The surface this binder covers, on an SRPBCC family protein from Kineosporia, is a hydrophobic patch of strand and loop residues flanked by two helical stretches rich in acidic side chains. The binder, an 87-residue helical miniprotein, lays its third helix along the patch and reaches both flanks with its first. Every complex described here is modelled, and every outcome is a prediction rather than a measurement.

Target sequence: MPEYQRSLTIAAAPDELFDYLSRVENLPKYFSGLSEAHGATGGEIHVTAVEPPEATESGKPEKVESNASFEVDADQRAIRWGTPALNDHDYGGRLQVTPEGDGARLAVTLHTEHDAPDVINAGIDETLRNVERLVTQKPDLQN

Starting binder: MEEEELARRLVRAFFRFRSSESELRRIIEDVARGKSAERVYRIVLRRLLALGGWYFVDAILSGKLKASEEEKREFAEFLEEFRRRNR

Predicted structure:
């Protein structure tokens, strides 16, 4: 199964960055394919996604809902997500925050069966830049 | 025009058939050439990137992408027609 890993150094305190990422309600803000996310029992979350028109049989956007694992390890500043019905090694990802200089390094590891390195690496980089924008621009953090 | 339509069909194949990036590139190089092939590939990449974090959702919802045999045949017919017109 293909594995992708990208990282970015972000000018934000490691604990502030990790806290932002670990709040389930923030997932749709940095994972643009999600429209809603909220917590559920047992280390799971419930997410709502919008399938793009290219992916649907109808050719129109369609809402889909699913549960996912969302495991937060505050001691290691790591987050793992995946499908609860499958082995975590088959589908999912990991966010890792480590201190780096005056800021933090955010690393994303993604396991997926999709063989699309140019698209996926660029998509992860966009997600990393979205996170950077969200945590380094003060108005969102002050609300 | 024809390049935009080819690009749209390739993006759809990416999702509906779970085409790999290498398969999309091979299809493009087979039905288009030179600078036209590069333009089509750039359009495909731009469209896929505009869908953002779809890879996260795809990992969660992986069992939902199914194309019918009719859909596959229609795509193959489109590719043959495109090749004929542009080669």
């Amino acid at each position: 199964m293909p594995e992708y890993q990208r990282s970015l150094t972000i000018a934000a305190a490691p604990d502030e960055l990790f806290d932002y990422l670990s709040r389930v309600e923030n997932l749709p803000k940095y994972f643009s394919g999600l429209s809603e996310a909220h917590g559920a029992t047992g280390g799971e979350i419930h997410v709502t996604a919008v399938e793009p028109p290219e992916a649907t049989e109808s050719g129109k956007p369609e809402k889909v809902e699913s549960n996912a694992s969302f495991e937060v390890d505050a001691d290691q500043r790591a987050i793992r997500w995946g499908t609860p019905a499958l082995n975590d090694h088959d589908y999912g990802g990991r966010l890792q925050v480590t201190p780096e200089g005056d800021g933090a390094r955010l690393a994303v590891t993604l396991h997926t069966e999709h063989d699309a390195p140019d698209v996926i690496n660029a998509g992860i980089d966009e997600t990393l830049r979205n996170v950077e924008r969200l945590v380094t621009q003060k108005p969102d953090l002050q609300n | 025009m024809e390049e935009e339509e080819l690009a749209r069909r390739l993006v759809r194949a990416f999702f509906r058939f779970r085409s790999s990036e290498s398969e999309l590139r091979r299809i493009i190089e087979d039905v288009a050439r030179g600078k036209s092939a590069e333009r089509v590939y750039r359009i495909v990449l731009r469209r896929l990137l505009a869908l953002g974090g779809w890879y996260f959702v795809d990992a969660i919802l992986s069992g939902k992408l199914k194309a019918s045999e009719e859909e596959k045949r229609e795509f193959a017919e489109f590719l043959e027609e495109f090749r004929r017109r542009n080669r």

Each trial makes substitutions in the template, the best binder so far.

Do valine in place of Phe14 and phenylalanine in place of Leu45 reduce the binder's hold on the target?

Result: No, the predicted hold is about the same. In helix 1, valine gives up the ring's contact with target Ala116 and only grazes His114. In helix 3, the new phenylalanine rests against target Asp118 and Val119, where leucine merely brushes Val119. Loss and gain may cancel.

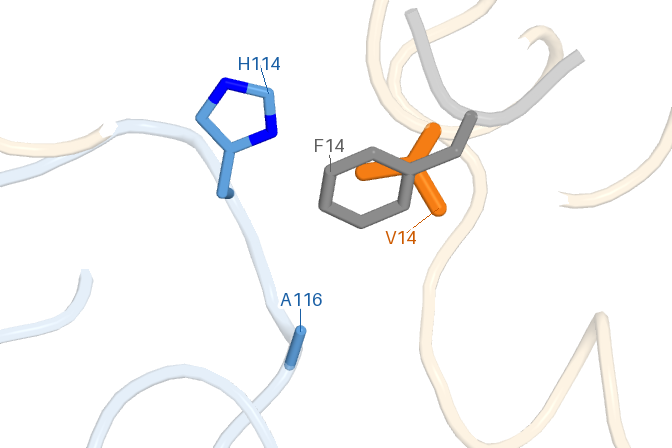
Valine in place of Phe14 near target His114 and Ala116, with the old side chain gray, the new one orange and target residues blue. Dashes in these pictures mark polar contacts in a single prediction; the text counts only contacts that most of the models share.

With threonine in place of Gly53, would you call the binder stronger or weaker?

Result: Neither; predicted binding is comparable. This helix 3 glycine hydrogen-bonds to target Ser32 through its backbone, and threonine bonds to the same partner, so little changes.

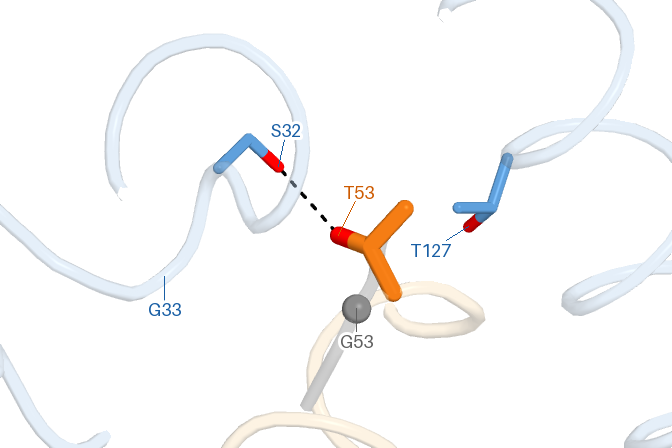
Threonine in place of Gly53, beside target Ser32, Gly33 and Thr127.

Is binding lost with alanine in place of Leu48?

Result: No, it is predicted to be preserved. Alanine still reaches target Val119 from helix 3, suggesting that leucine's bulk is dispensable. Helix 1 sheds some contact with target Glu54, Thr56 and Glu57 at no evident cost.

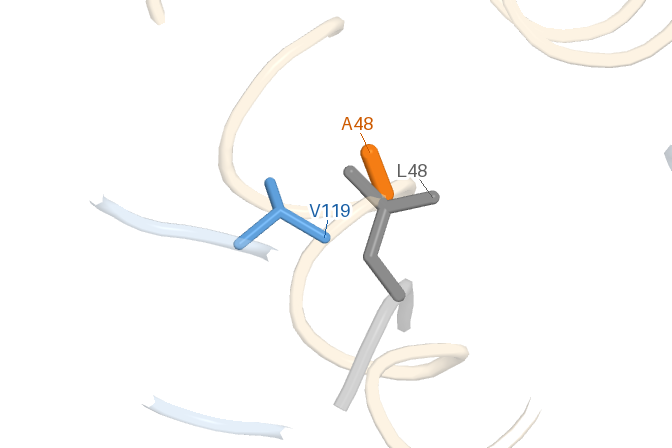
Alanine in place of Leu48, beside target Val119.

Do tyrosine in place of Glu21 and asparagine in place of Trp54 loosen the hold?

Result: Yes, the computed hold is reduced. In helix 2, tyrosine keeps the backbone bond to target Asp115 but loses glutamate's contact and hydrogen bond with Asp118, although it also removes a like-charge pairing. In helix 3, asparagine touches target Pro52, whereas the broad tryptophan ring covers Glu51 too. Either substitution could be responsible.

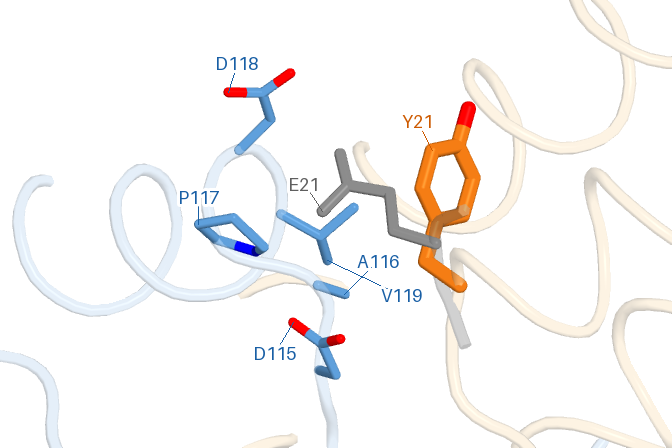
Tyrosine in place of Glu21, with target Asp115 through Val119.

Would lysine in place of Arg16 make a stronger or weaker binder?

Result: Neither; the prediction is much as before. From helix 1, arginine hydrogen-bonds to the backbone of target Ala55 and lies along Ala55 through Glu57. Lysine finds no lasting partner, so those contacts appear to contribute little.

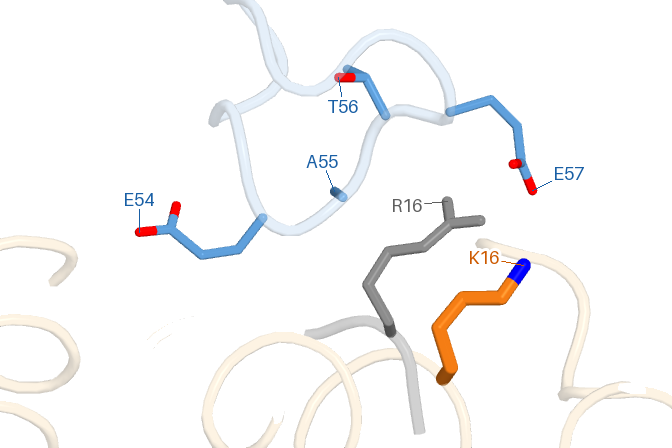
Lysine in place of Arg16, with target Glu54 through Glu57.

Is binding lost with valine in place of Arg12, leucine in place of Arg18, glutamine in place of Tyr41 and leucine in place of Phe56?

Result: Yes, predicted binding declines sharply. The variant cannot be placed reliably on the target, leaving only the template's contacts to reason from. Binder Arg12, in helix 1, bonds to the target backbone at Pro53, Thr56 and Glu57. Arg18, in the following loop, forms a salt bridge with target Glu113 and touches His114. In helix 3, Phe56 meets the target's aromatic Phe31 and Trp81, while Tyr41 has no stable contact. Polar and hydrophobic contacts are at stake together, and no single substitution can be blamed.

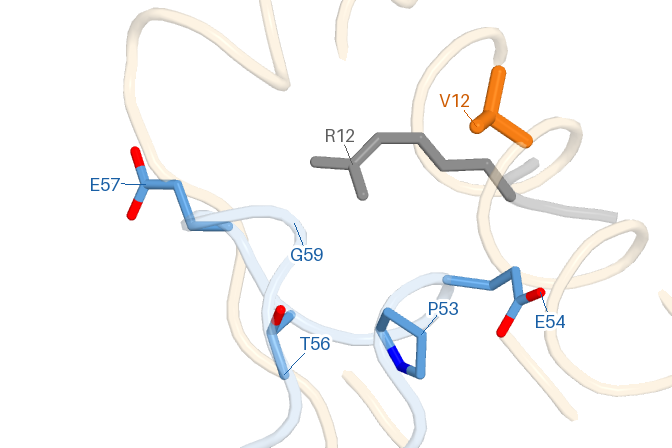
Valine in place of Arg12, overlaid on the template's pose, near target Pro53, Thr56 and Glu57.

Does methionine in place of Arg16 reduce the hold?

Result: No, the modelled hold is essentially unaffected. Methionine still touches target Ala55 but cannot donate arginine's hydrogen bond. As with lysine, that bond seems expendable.

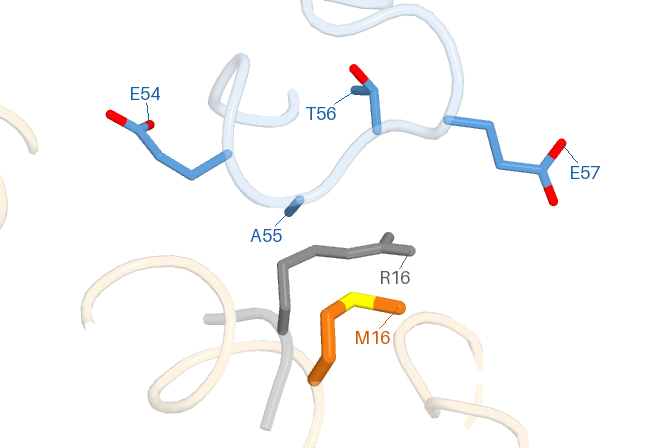
Methionine in place of Arg16, with target Glu54 through Glu57.

Given aspartate in place of Gly52 and threonine in place of Asp58, is the binder stronger or weaker?

Result: Neither; computed binding is comparable. Both sit in helix 3. The new aspartate makes a backbone hydrogen bond to target Ser32 but presses against the like-charged Glu126. Threonine loses the hydrogen bond to target His114, just skimming it and Tyr91. These effects may offset one another.

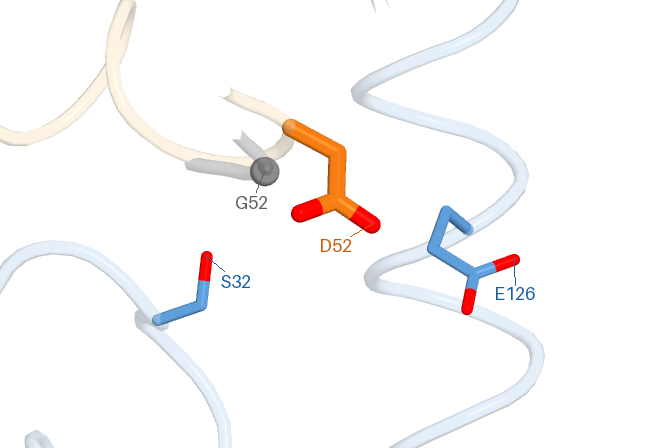
Aspartate in place of Gly52, near target Ser32 and Glu126.

Is binding lost with arginine in place of Gly53?

Result: No, binding is predicted to improve, and this variant becomes the template. Arginine lies against target Ser32, where glycine offers a backbone bond, and binder Ser19 gains a backbone hydrogen bond to target His114. Added contact or a steadier helix may help; threonine, which brings no gain here, is a poorer helix former than arginine.

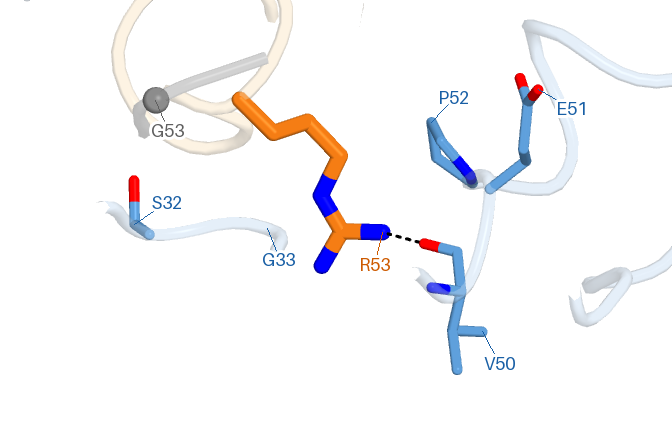
Arginine in place of Gly53, near target Ser32, Gly33 and Glu51.

Does leucine in place of Ile60 weaken the new template's hold?

Result: Yes, the predicted hold is reduced. Leucine keeps this helix 3 position's contacts with target Ala68 and Trp81, adding Gly82 and a backbone bond to Thr83, so local contacts do not explain the decline. Farther away, binder Ser19 and Glu21 lose hydrogen bonds to target His114 and Val119 respectively, perhaps reflecting a shifted fit.

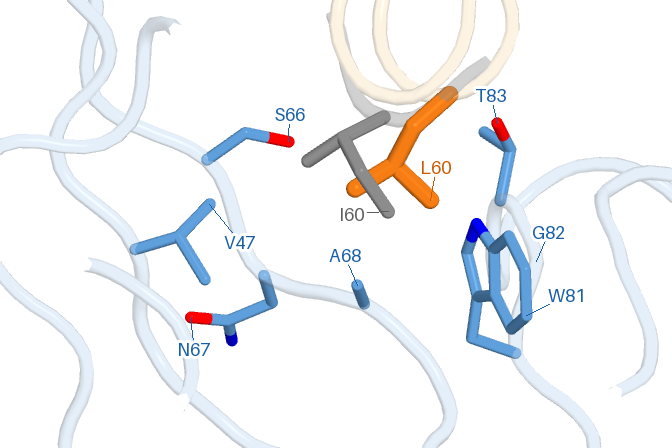
Leucine in place of Ile60, among target Ala68, Trp81, Gly82 and Thr83.

With lysine in place of both Arg16 and Arg18, would you expect a stronger or weaker binder?

Result: Weaker, by prediction. Lys16 trades the target's Ala55 through Glu57 for a salt bridge with Glu51, and Lys18 touches target Glu113 instead of His114. Binder Ser19 also loses its bond to His114. Since Lys16 alone is tolerated in the starting design, suspicion falls on position 18 or the combination. Keeping the positive charges is apparently insufficient.

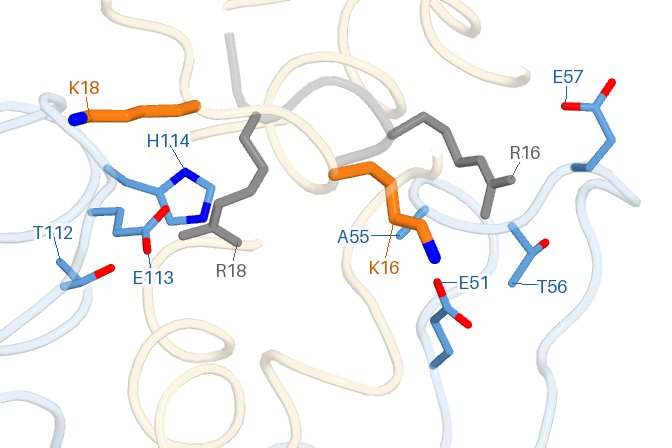
Lysine in place of both Arg16 and Arg18, near target Glu51, Ala55, Glu113 and His114.

Is binding lost with lysine in place of Arg12?

Result: No, it is preserved in the model. Arginine's bonds to the target backbone at Pro53 and Thr56 give way to a lysine bond at Glu57. Either flexible donor seems able to serve this stretch.

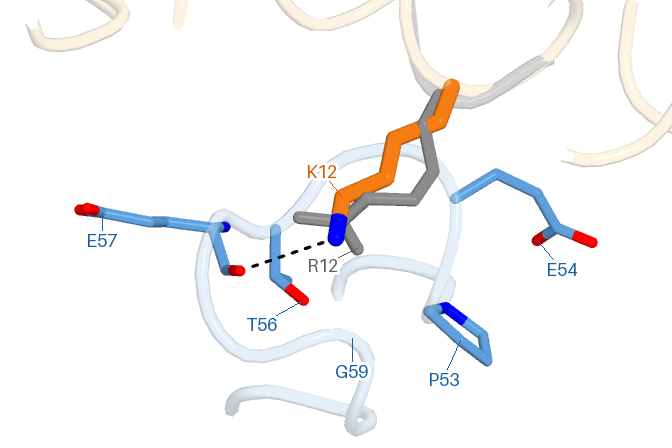
Lysine in place of Arg12, near target Pro53, Thr56 and Glu57.

Does leucine in place of Ser19 reduce the hold?

Result: No, the expected hold is about the same. This loop residue bonds to target His114 through its backbone, which leucine can do as well as serine. The template keeps serine.

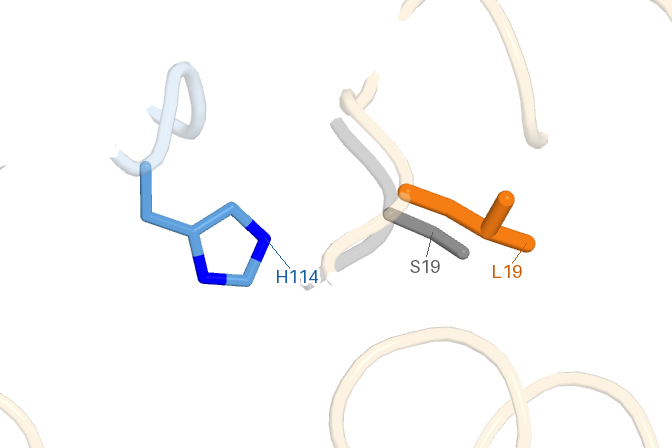
Leucine in place of Ser19, beside target His114.

Would serine in place of Arg16 and valine in place of Arg18 leave the binder stronger or weaker?

Result: Weaker, as computed. Neither short side chain keeps a steady contact, whereas the arginines reach target Ala55 through Glu57 and His114. Binder Arg12 also changes its bonding partners. Given the tolerance at position 16, this again points toward Arg18, without isolating it.

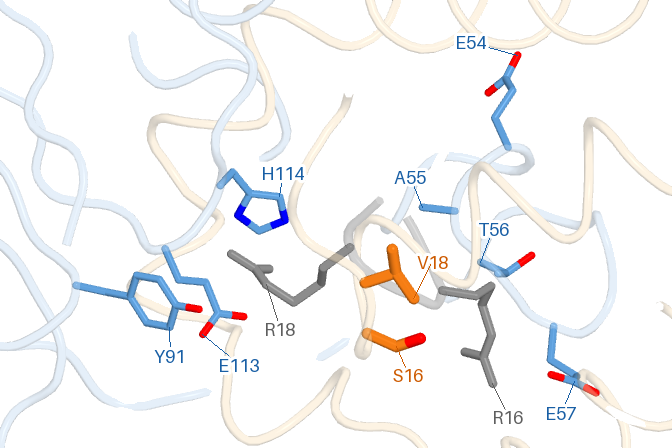
Serine in place of Arg16 and valine in place of Arg18, near target Ala55, Glu57, Glu113 and His114.

Is binding lost with arginine in place of Leu45, alanine in place of Leu48, leucine in place of Ile60 and arginine in place of Lys66?

Result: No, predicted binding gains, and all four substitutions enter the template. Arg45 forms a salt bridge with target Asp118, and Arg66, in a loop, forms one with Glu113, where their predecessors make little or no contact. Ala48 largely withdraws from target Val119. Leu60 keeps target Ala68 and Trp81 while adding Phe31, Leu34 and a backbone bond to Thr83. Tried singly, Ala48 is neutral and Leu60 unfavorable, so the charge pairs are a plausible source of the gain, though leucine may also fit differently in this company.

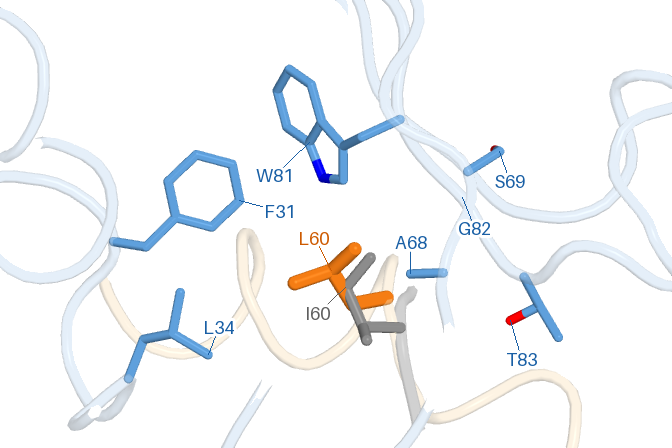
Leucine in place of Ile60, among target Phe31, Leu34, Ala68 and Trp81.

Do leucine in place of Ser19 and valine in place of Arg53 reduce the hold?

Result: No, the predicted hold becomes firmer, and both are carried forward. Valine retains the contacts that arginine makes in this template, with target Gly123 and Glu126, and adds Ser32. Leu19 keeps the backbone bond to target His114 and is neutral alone in the earlier template, making valine the likelier contributor. Valine is no strong helix former, so a compact nonpolar fit is a better guess here than helix stability, especially as the similarly shaped but polar threonine brings no gain over glycine.

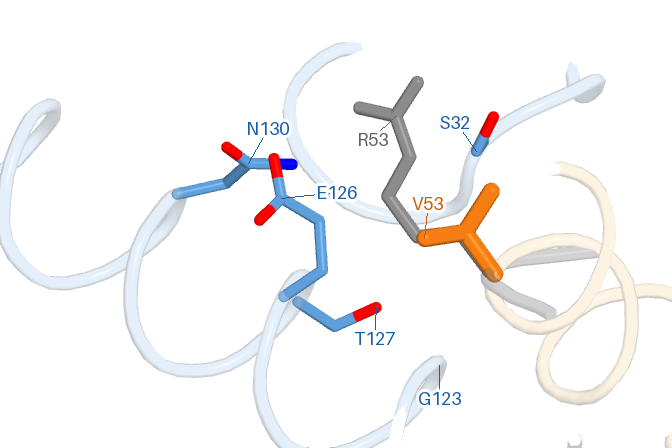
Valine in place of Arg53, near target Ser32, Gly123 and Glu126.

This variant is the best overall, with a confidently modelled interface and far better predicted binding than the start. It carries Leu19, Arg45, Ala48, Val53, Leu60 and Arg66.

Final binder: MEEEELARRLVRAFFRFRLSESELRRIIEDVARGKSAERVYRIVRRRALALGVWYFVDALLSGKLRASEEEKREFAEFLEEFRRRNR

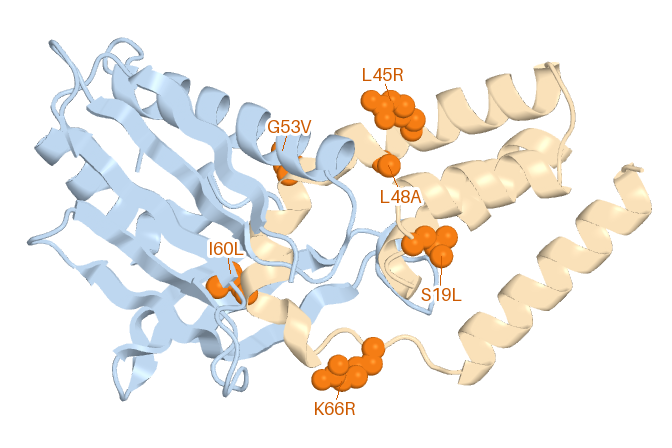
The whole final complex, with the target pale blue, the binder pale orange and side chains that differ from the start as orange spheres.

What, then, does this target want? The predictions favor a hydrophobic face on binder helix 3: aromatic Phe56 and aliphatic Leu60 against target Phe31 and Trp81, broad Trp54 over target Glu51 and Pro52, and compact Val53 between target Ser32 and Gly123. At the edges they favor polar partners: Arg45 opposite target Asp118, arginine or lysine at binder position 12 for the target backbone around Thr56, Arg18 beside target His114, and Glu21 bonding to the target backbone around Asp118. Binder positions 16, 19 and 48 tolerate the single substitutions tried, and the Arg66 salt bridge does not persist in the final model.

The predictions disfavor replacing binder Arg16 and Arg18 together, introducing Leu60 on its own, and shrinking Trp54 or Phe56 while also removing polar contacts at the edges.